Designing a minibinder against an Achromobacter HEAT repeat protein

A phenylalanine offers its aromatic ring at the heart of this binding site, with leucines beside it and charged side chains farther out. The site is a largely helical surface of a HEAT repeat-containing protein from Achromobacter sp. MFA1 R4, and the binder is an 83-residue miniprotein. All structures here are models, so read every effect on binding as a prediction rather than a measurement.

Target sequence, possibly a single domain: MANLYTKSEIERLLGSTDRSVVADALLNLCFNSDDPEWILDKCIQAIKDGGDDEIKGLAITCIGHVARMHKRIDRNRVMPILDRELDNPVLSGRAQDALDDIDQFVE

Starting binder: DEKYIKELEQGLIIIEMQISFLAKHLKDVDKDKSYKEIKSEYEKLIALAKNIKNERIYKKFKRKLDEYFSMVLILIKRYNENQ

Predicted complex (target, then binder):
Amino acid sequence: MANLYTKSEIERLLGSTDRSVVADALLNLCFNSDDPEWILDKCIQAIKDGGDDEIKGLAITCIGHVARMHKRIDRNRVMPILDRELDNPVLSGRAQDALDDIDQFVE
Amino acid sequence: DEKYIKELEQGLIIIEMQISFLAKHLKDVDKDKSYKEIKSEYEKLIALAKNIKNERIYKKFKRKLDEYFSMVLILIKRYNENQ
């Protein structure tokens, strides 16, 4: 059987205290949803709510994936988030990669 | 570097599709086979990226490839923990 999650199930999993559950949910929504605005909403929430650089890093990479695959991103929502993470030495490389993907692929 | 960049971009699409398939079908897929296929593609693309003379471009591809491969490890690890 396919391991398919509904949006409601994914949103519940994103609220888990188990980091591996949250990471799995992020990867599932990022790579398998066809709703780029919803993906972006969840990635931004994960970056804002995350006290954990691992989860924030995954969400940042997912934003880059949205830019590459869907070609559309609300720059006003995402740019302040990514610009802030340029100041985080753990995440700055991934933040710059996502900004580069937005510049290169978003129409 | 243009030839290598084009091949790396195509390879990234392949890895992205492989990760999508693994994430969607985690309970049904042969995890060992999927891991081996993705690892093989990752290693090919890392070796290809080493041909890029522009260090900034090389580092960008290496970081992205390493991050995608870490995502595969996360997916497989979570499945094993839920067995």
């Amino acid at each position: 059987m396919a391991n398919l999650y509904t949006k409601s199930e994914i949103e519940r999993l994103l609220g888990s205290t188990d980091r591996s559950v949250v990471a799995d949910a992020l990867l599932n929504l990022c790579f398998n949803s066809d709703d780029p605005e919803w993906i972006l909403d969840k990635c931004i929430q994960a970056i804002k709510d995350g006290g954990d650089d691992e989860i924030k890093g995954l969400a940042i990479t997912c934003i880059g994936h949205v830019a590459r695959m869907h070609k559309r991103i609300d720059r006003n929502r995402v740019m302040p988030i990514l610009d802030r993470e340029l100041d985080n030495p753990v995440l700055s490389g991934r933040a710059q990669d996502a900004l580069d993907d937005i510049d290169q692929f978003v129409e | 570097d243009e030839k290598y960049i084009k091949e790396l971009e195509q390879g990234l699409i392949i890895i992205e599709m492989q990760i999508s398939f693994l994430a969607k079908h985690l309970k049904d897929v042969d995890k060992d086979k999927s891991y081996k296929e993705i690892k093989s593609e990752y290693e090919k693309l890392i070796a290809l990226a080493k041909n890029i003379k522009n260090e900034r471009i090389y580092k960008k591809f290496k970081r992205k490839l390493d991050e995608y491969f870490s995502m595969v490890l996360i997916l497989i690890k979570r499945y094993n923990e839920n067995q």

The binder's first and third helices meet around that ring, target Phe31. Each mutant is built from and compared with the parent sequence, meaning the best design so far.

Mutant 1. The combination p.Ile19Val/p.Ala23Val/p.Lys24Leu/p.Arg63Ile is predicted to bind far worse. In the parent, binder Ile19 rests on target Phe31, Lys24 lies against target Leu4, and Arg63 forms a salt bridge with target Asp97. Isoleucine cannot supply that charge, but the mutant has no reliable docked structure, and no single change can be blamed.

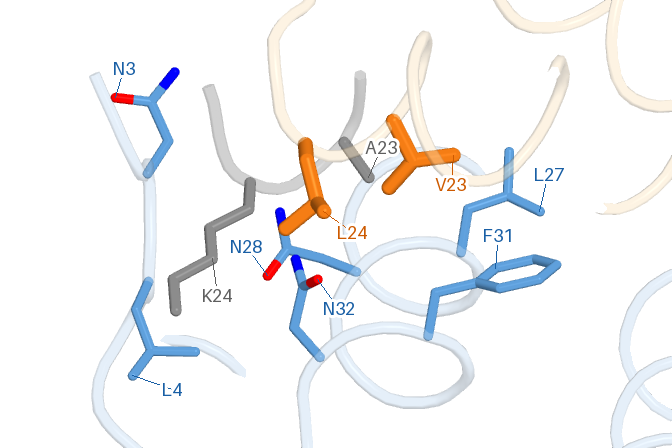
Changes p.Lys24Leu and p.Ala23Val near target Leu4, Asn28, Phe31 and Asn32, with old side chains gray, new ones orange and target residues blue. Here and below, any dashes link polar atoms that lie close in one sampled model; the description keeps to bonds found in a majority of the models.

Mutant 2. With p.Met71Glu, the binder is much less likely to bind, by the model. Met71, on the third helix, nestles among target Leu27, Phe31, Leu58 and Thr61. The mutant's placement is uncertain, probably because a carboxylate in this mostly nonpolar patch would give up water without gaining a positive partner.

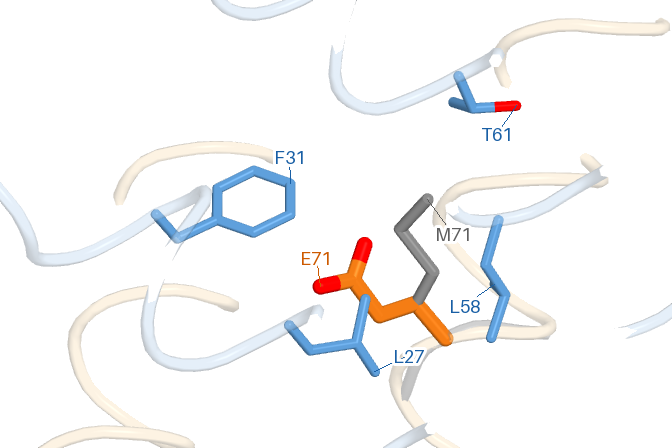
Change p.Met71Glu, overlaid on the parent's pose, with target Leu27, Phe31, Leu58 and Thr61.

Mutant 3. For p.Glu16Gln/p.Asp28Thr/p.Arg63Tyr/p.Lys64His, the prediction is far worse binding. The parent's Glu16, Arg63 and Lys64 pair with target Arg68, Asp97 and Asp101, respectively, while its Asp28 touches target Met1. Removing these charges together may be the cause, although no dependable complex emerges to separate their effects.

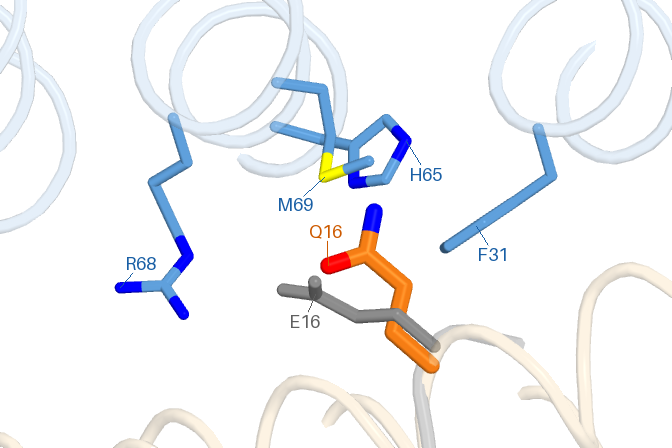
Change p.Glu16Gln, overlaid on the parent's pose, with target Phe31, His65, Arg68 and Met69.

Mutant 4. The loop change p.Leu26Phe leaves predicted binding about the same. Binder Leu26 only grazes target Asn3 and Asp24, and the larger ring finds no lasting partner. Extra nonpolar surface apparently adds little when it does not meet the target.

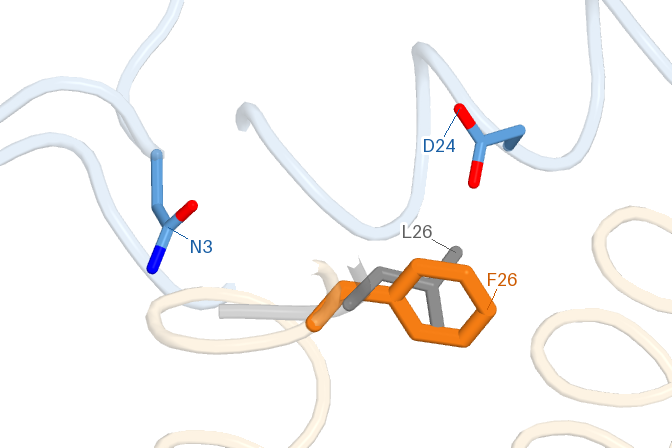
Change p.Leu26Phe near target Asn3 and Asp24.

Mutant 5. Reversing a third-helix charge with p.Glu67Lys gives a binder predicted to bind worse. Glu67 hydrogen-bonds to target Thr61 and forms a salt bridge with target Arg94. Lysine would be expected to repel that arginine, though the mutant's position is too uncertain to show this.

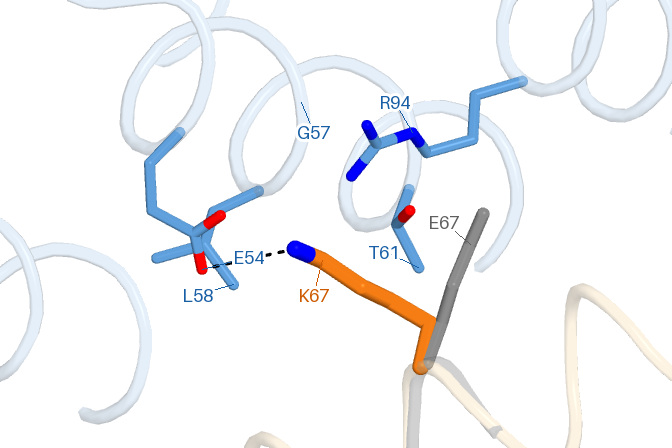
Change p.Glu67Lys with target Leu58, Thr61 and Arg94.

Mutant 6. The first-helix change p.Glu16Trp is about as likely to bind as the parent, by the model. Tryptophan gives up the salt bridge to target Arg68, but keeps contact with target Phe31 and His65, hydrogen-bonds to the histidine and reaches target Cys30. These gains may balance the loss, so position 16 seems not to require a charge.

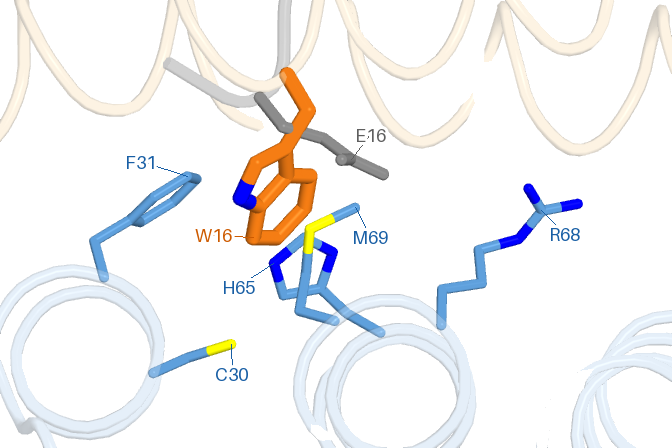
Change p.Glu16Trp with target Cys30, Phe31, His65 and Arg68.

Mutant 7. The change p.Leu26Ile is predicted to bind better and enters the parent sequence. Isoleucine brushes target Leu4 instead of Asn3 and Asp24, too faint a contact to explain the gain. Its branching near the backbone might shape the loop in a way that leucine and phenylalanine do not.

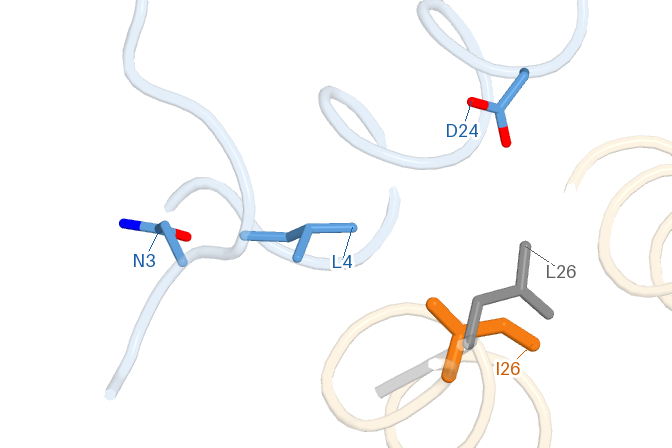
Change p.Leu26Ile near target Asn3, Leu4 and Asp24.

Mutant 8. With p.Glu9Gln, on the first helix, the design is less likely to bind, by the model. Glutamine keeps the shape of glutamate but not its charge, and the salt bridge to target Arg68 disappears. Binder Lys64 now lies near that arginine, like charge beside like. New bridges from binder Lys60 to target Asp97 and Asp100 apparently do not compensate.

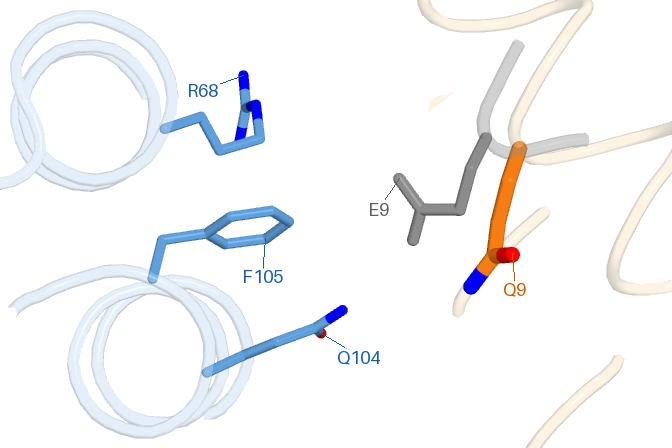
Change p.Glu9Gln with target Arg68, Gln104 and Phe105.

Mutant 9. Predicted binding is essentially unchanged by p.Glu9Asn/p.Glu16Ile/p.Ala23Val/p.Asn54Ser, so the parent stays. Both salt bridges to target Arg68 go, as does that from binder Glu67 to target Arg94. In exchange, binder Ile16 meets target His65 and Met69, and Val23 fits against target Asn28 and Phe31; position 54 stays clear of the interface. The result may conceal opposing effects.

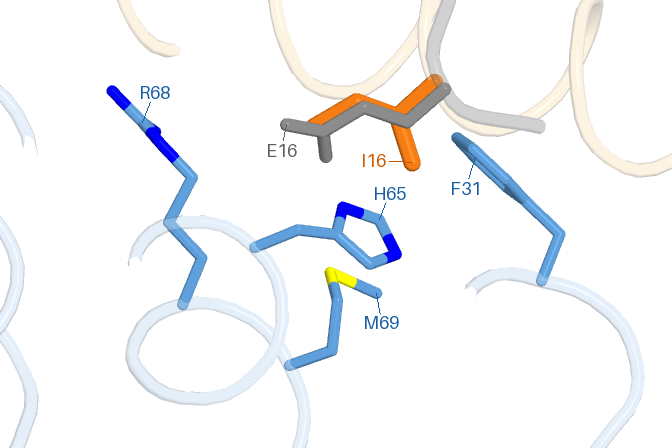
Change p.Glu16Ile with target Phe31, His65, Arg68 and Met69.

Mutant 10. The change p.Glu9Lys is predicted to bind worse. Lysine cannot pair with target Arg68 and merely skims target Gln104, while binder Lys64 again comes close to the arginine. The neutral and positive single replacements both fall short, suggesting that the negative charge at position 9 is useful.

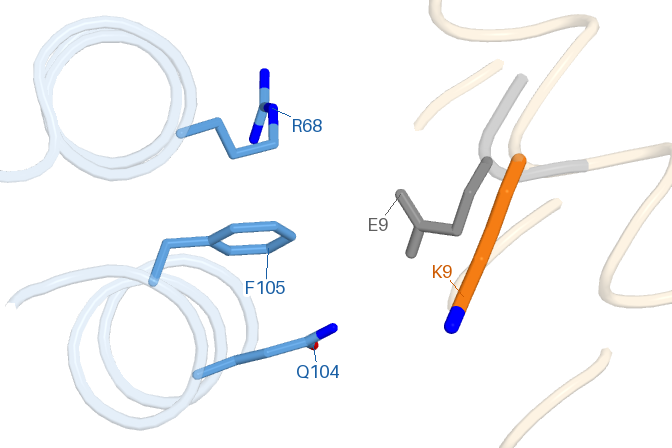
Change p.Glu9Lys with target Arg68, Gln104 and Phe105.

Mutant 11. Combining p.Glu9Arg/p.Ala23Leu/p.Ile26Gln/p.Arg63Lys makes binding far less likely, by the model, and no trustworthy complex forms. Arginine at binder position 9 would face target Arg68, the favorable Ile26 is gone, and lysine may reach target Asp97 differently from the binder's original Arg63. Leucine also adds bulk near target Asn32. Any of these could contribute.

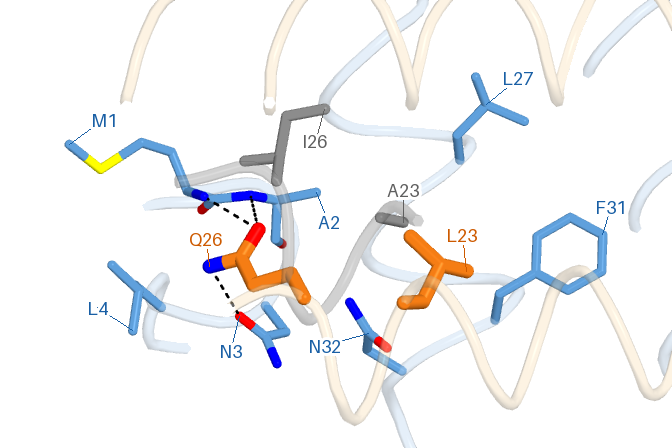
Changes p.Ala23Leu and p.Ile26Gln near target Asn3, Leu4, Phe31 and Asn32.

Mutant 12. The third-helix change p.Tyr68Val is predicted to bind far worse. Binder Tyr68 only lightly touches target Phe31, Thr61, His65 and Arg68, and valine keeps no stable contact. Elsewhere, binder Glu9 loses its bridge to target Arg68, and binder Ser20 its hydrogen bond to the target Phe31 backbone. The ring may therefore brace the surrounding interface, and valine is also a poorer helix former.

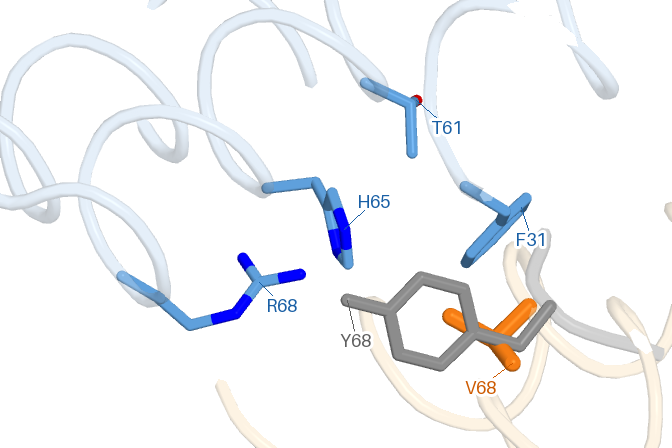
Change p.Tyr68Val with target Phe31, Thr61, His65 and Arg68.

Mutant 13. Much worse binding is predicted for p.Glu16Phe/p.Ile19Pro/p.Ala23Val/p.Lys24Pro. In the parent, binder Glu16 and Ile19 contact target Phe31, and Lys24 hydrogen-bonds to the backbone of target Ala2. Proline lacks the amide hydrogen that a helix needs, so distortion of the first helix is plausible. The mutant cannot be placed reliably, and the changes are not tested apart.

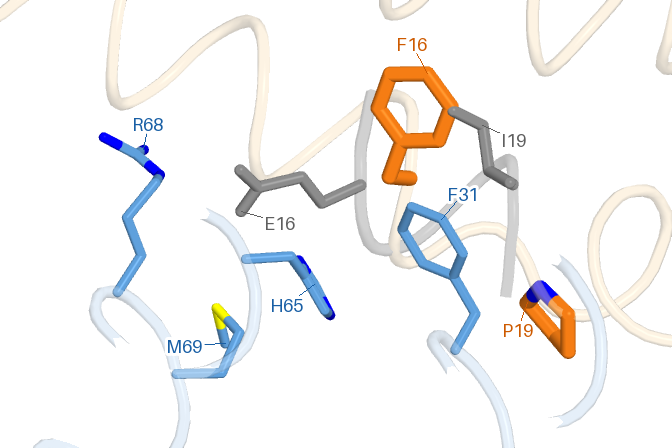
Changes p.Glu16Phe and p.Ile19Pro, overlaid on the parent's pose, with target Phe31, His65 and Arg68.

Mutant 14. The conservative change p.Glu67Asp is less likely to bind, by the model. Aspartate still bridges to target Arg94 and hydrogen-bonds to target Thr61, but no longer lies snugly along the arginine. Binder Ile74 also loses contact with target Leu58. Taken with the lysine mutant, this suggests that position 67 needs both the charge and the length of glutamate.

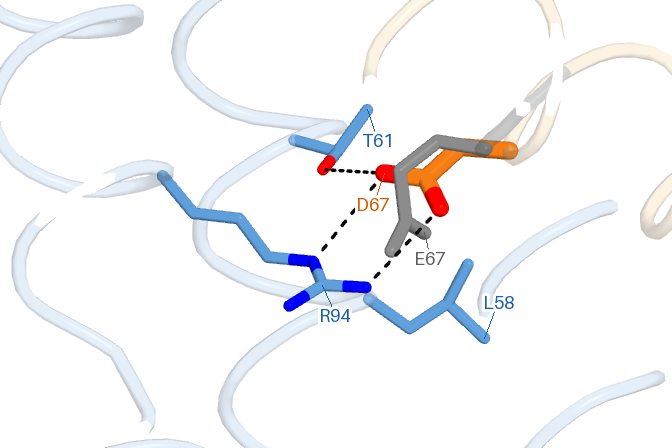
Change p.Glu67Asp with target Leu58, Thr61 and Arg94.

Mutant 15. With p.Ala23Asn/p.Lys27Arg/p.Ile74Pro/p.Arg78Gln, the design is predicted to bind far worse. The parent's Ile74 covers target Ala23, Leu27 and Leu58, and its Arg78 lies across target Val21 and Asp24; binder positions 23 and 27 make only faint contacts. Proline could disrupt both the third helix and its nonpolar packing, but this is an inference from a combined mutant with no settled pose.

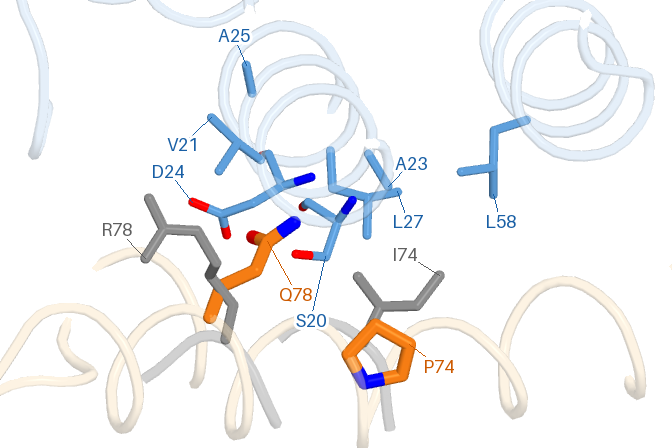
Changes p.Arg78Gln and p.Ile74Pro, overlaid on the parent's pose, with target Val21, Asp24, Leu27 and Leu58.

Mutant 16. On its own, p.Glu16Ile is more likely to bind, by the model, and is carried forward. Isoleucine trades contacts with target Phe31, His65 and Arg68 for packing against target Met69. Binder Tyr68 gains a hydrogen bond to target His65, while binder Ser20 loses its hydrogen bonds. Since tryptophan brings no benefit, a compact nonpolar fit seems to matter more than bulk. In mutant 9, the accompanying changes presumably offset this gain.

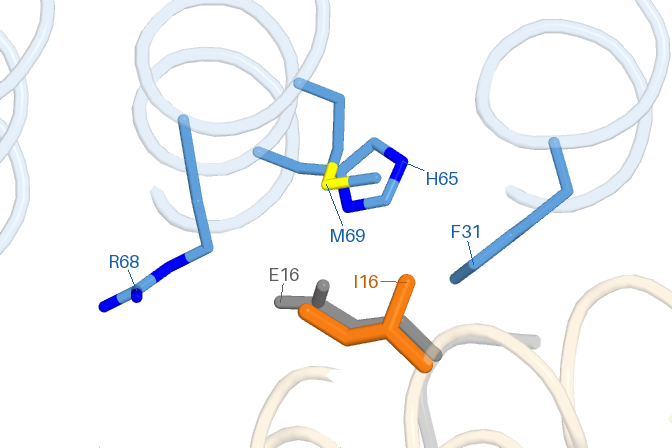
Change p.Glu16Ile with target Phe31, His65, Arg68 and Met69.

Mutant 17. The set p.Ile13Lys/p.Lys24Tyr/p.Arg56Phe/p.Tyr68Ala is much less likely to bind, by the model, and yields no convincing complex. Alanine removes the binder's Tyr68 ring, which now rests on target Phe31 and hydrogen-bonds to target His65. That echoes the valine mutant, but the new Lys13 could also repel target Arg68, and Tyr24 alters a contact with target Asn32. The cause remains unresolved.

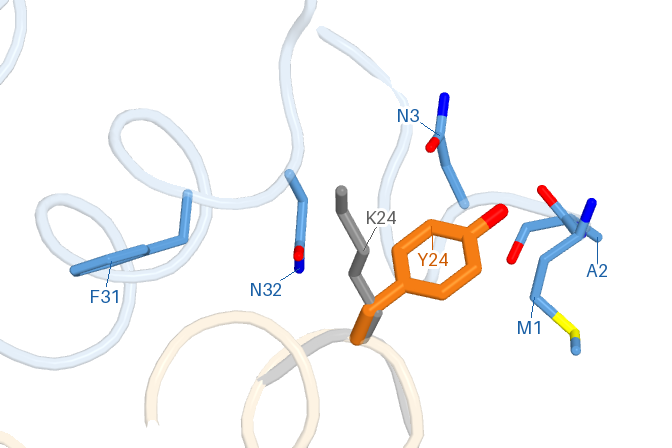
Change p.Lys24Tyr, overlaid on the parent's pose, near target Ala2, Asn3, Phe31 and Asn32.

Mutant 18. The combination p.Lys27Ser/p.Leu48Val/p.Leu73Ser/p.Tyr79Phe is predicted to bind better and becomes the parent sequence. In the loop, lysine's packing against target Leu4 gives way to a glancing serine contact with target Met1 and Asn3. The other changed positions do not engage the target. Binder Ile16 and Tyr68 both settle against target His65, hinting at an indirect adjustment that cannot be credited to any one change.

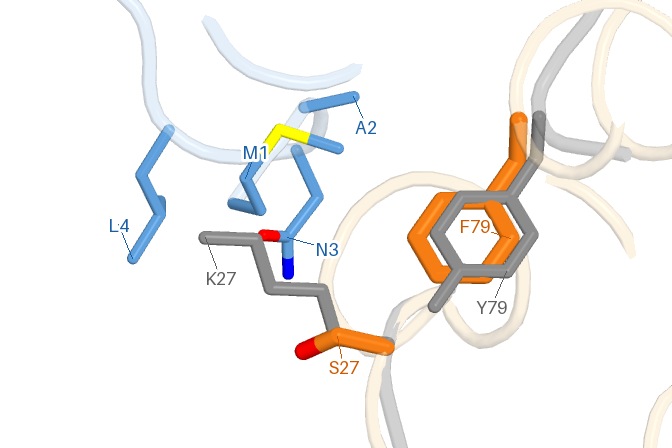
Changes p.Lys27Ser and p.Tyr79Phe, with target Met1, Ala2, Asn3 and Leu4.

Mutant 19. The change p.Ser20Ala makes no appreciable difference to predicted binding and is not retained. In this parent, binder Ser20 only grazes target Phe31 and Asn32, so its hydroxyl appears dispensable. Alanine sits against the ring, while binder Glu67 loses its packing against target Thr61.

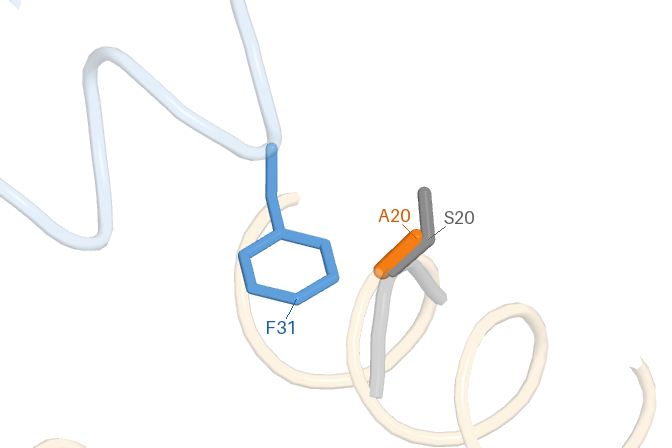
Change p.Ser20Ala beside target Phe31.

The best design overall is mutant 18, which carries p.Glu16Ile/p.Leu26Ile/p.Lys27Ser/p.Leu48Val/p.Leu73Ser/p.Tyr79Phe. It is predicted to bind far better than the starting binder, and its interface is modeled with confidence.

Final binder: DEKYIKELEQGLIIIIMQISFLAKHISDVDKDKSYKEIKSEYEKLIAVAKNIKNERIYKKFKRKLDEYFSMVSILIKRFNENQ

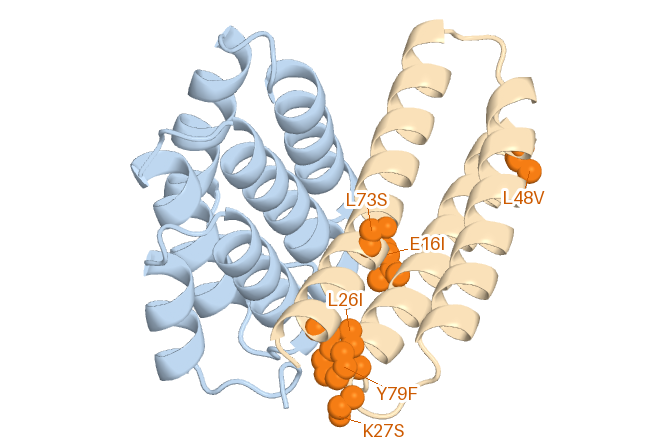
The final complex, with the target pale blue, the binder pale orange and side chains that differ from the start as orange spheres.

The predictions favor a nonpolar center on this target. Binder Met71 fills the patch formed by target Leu27, Phe31, Leu58 and Thr61, flanked by binder Ile19, Ile74 and Leu75, although those flanking residues are not tested singly. Binder position 68 suits tyrosine, which contacts target Phe31 and hydrogen-bonds to target His65. Position 16 does best with isoleucine, against target His65 and Met69, and loop position 26 also prefers isoleucine, for less evident reasons.

Around that center, the predictions favor matched charges: binder Glu9 opposite target Arg68, and a full-length glutamate at 67 opposite target Arg94. Binder Arg63 and Lys64 keep their pairings with target Asp97 and Asp101, though their individual worth is unknown. The changes to avoid are a charge buried at binder position 71, a neutralized or reversed charge at 9, a shorter or positive side chain at 67, a small residue at 68 and, probably, proline in either contacting helix.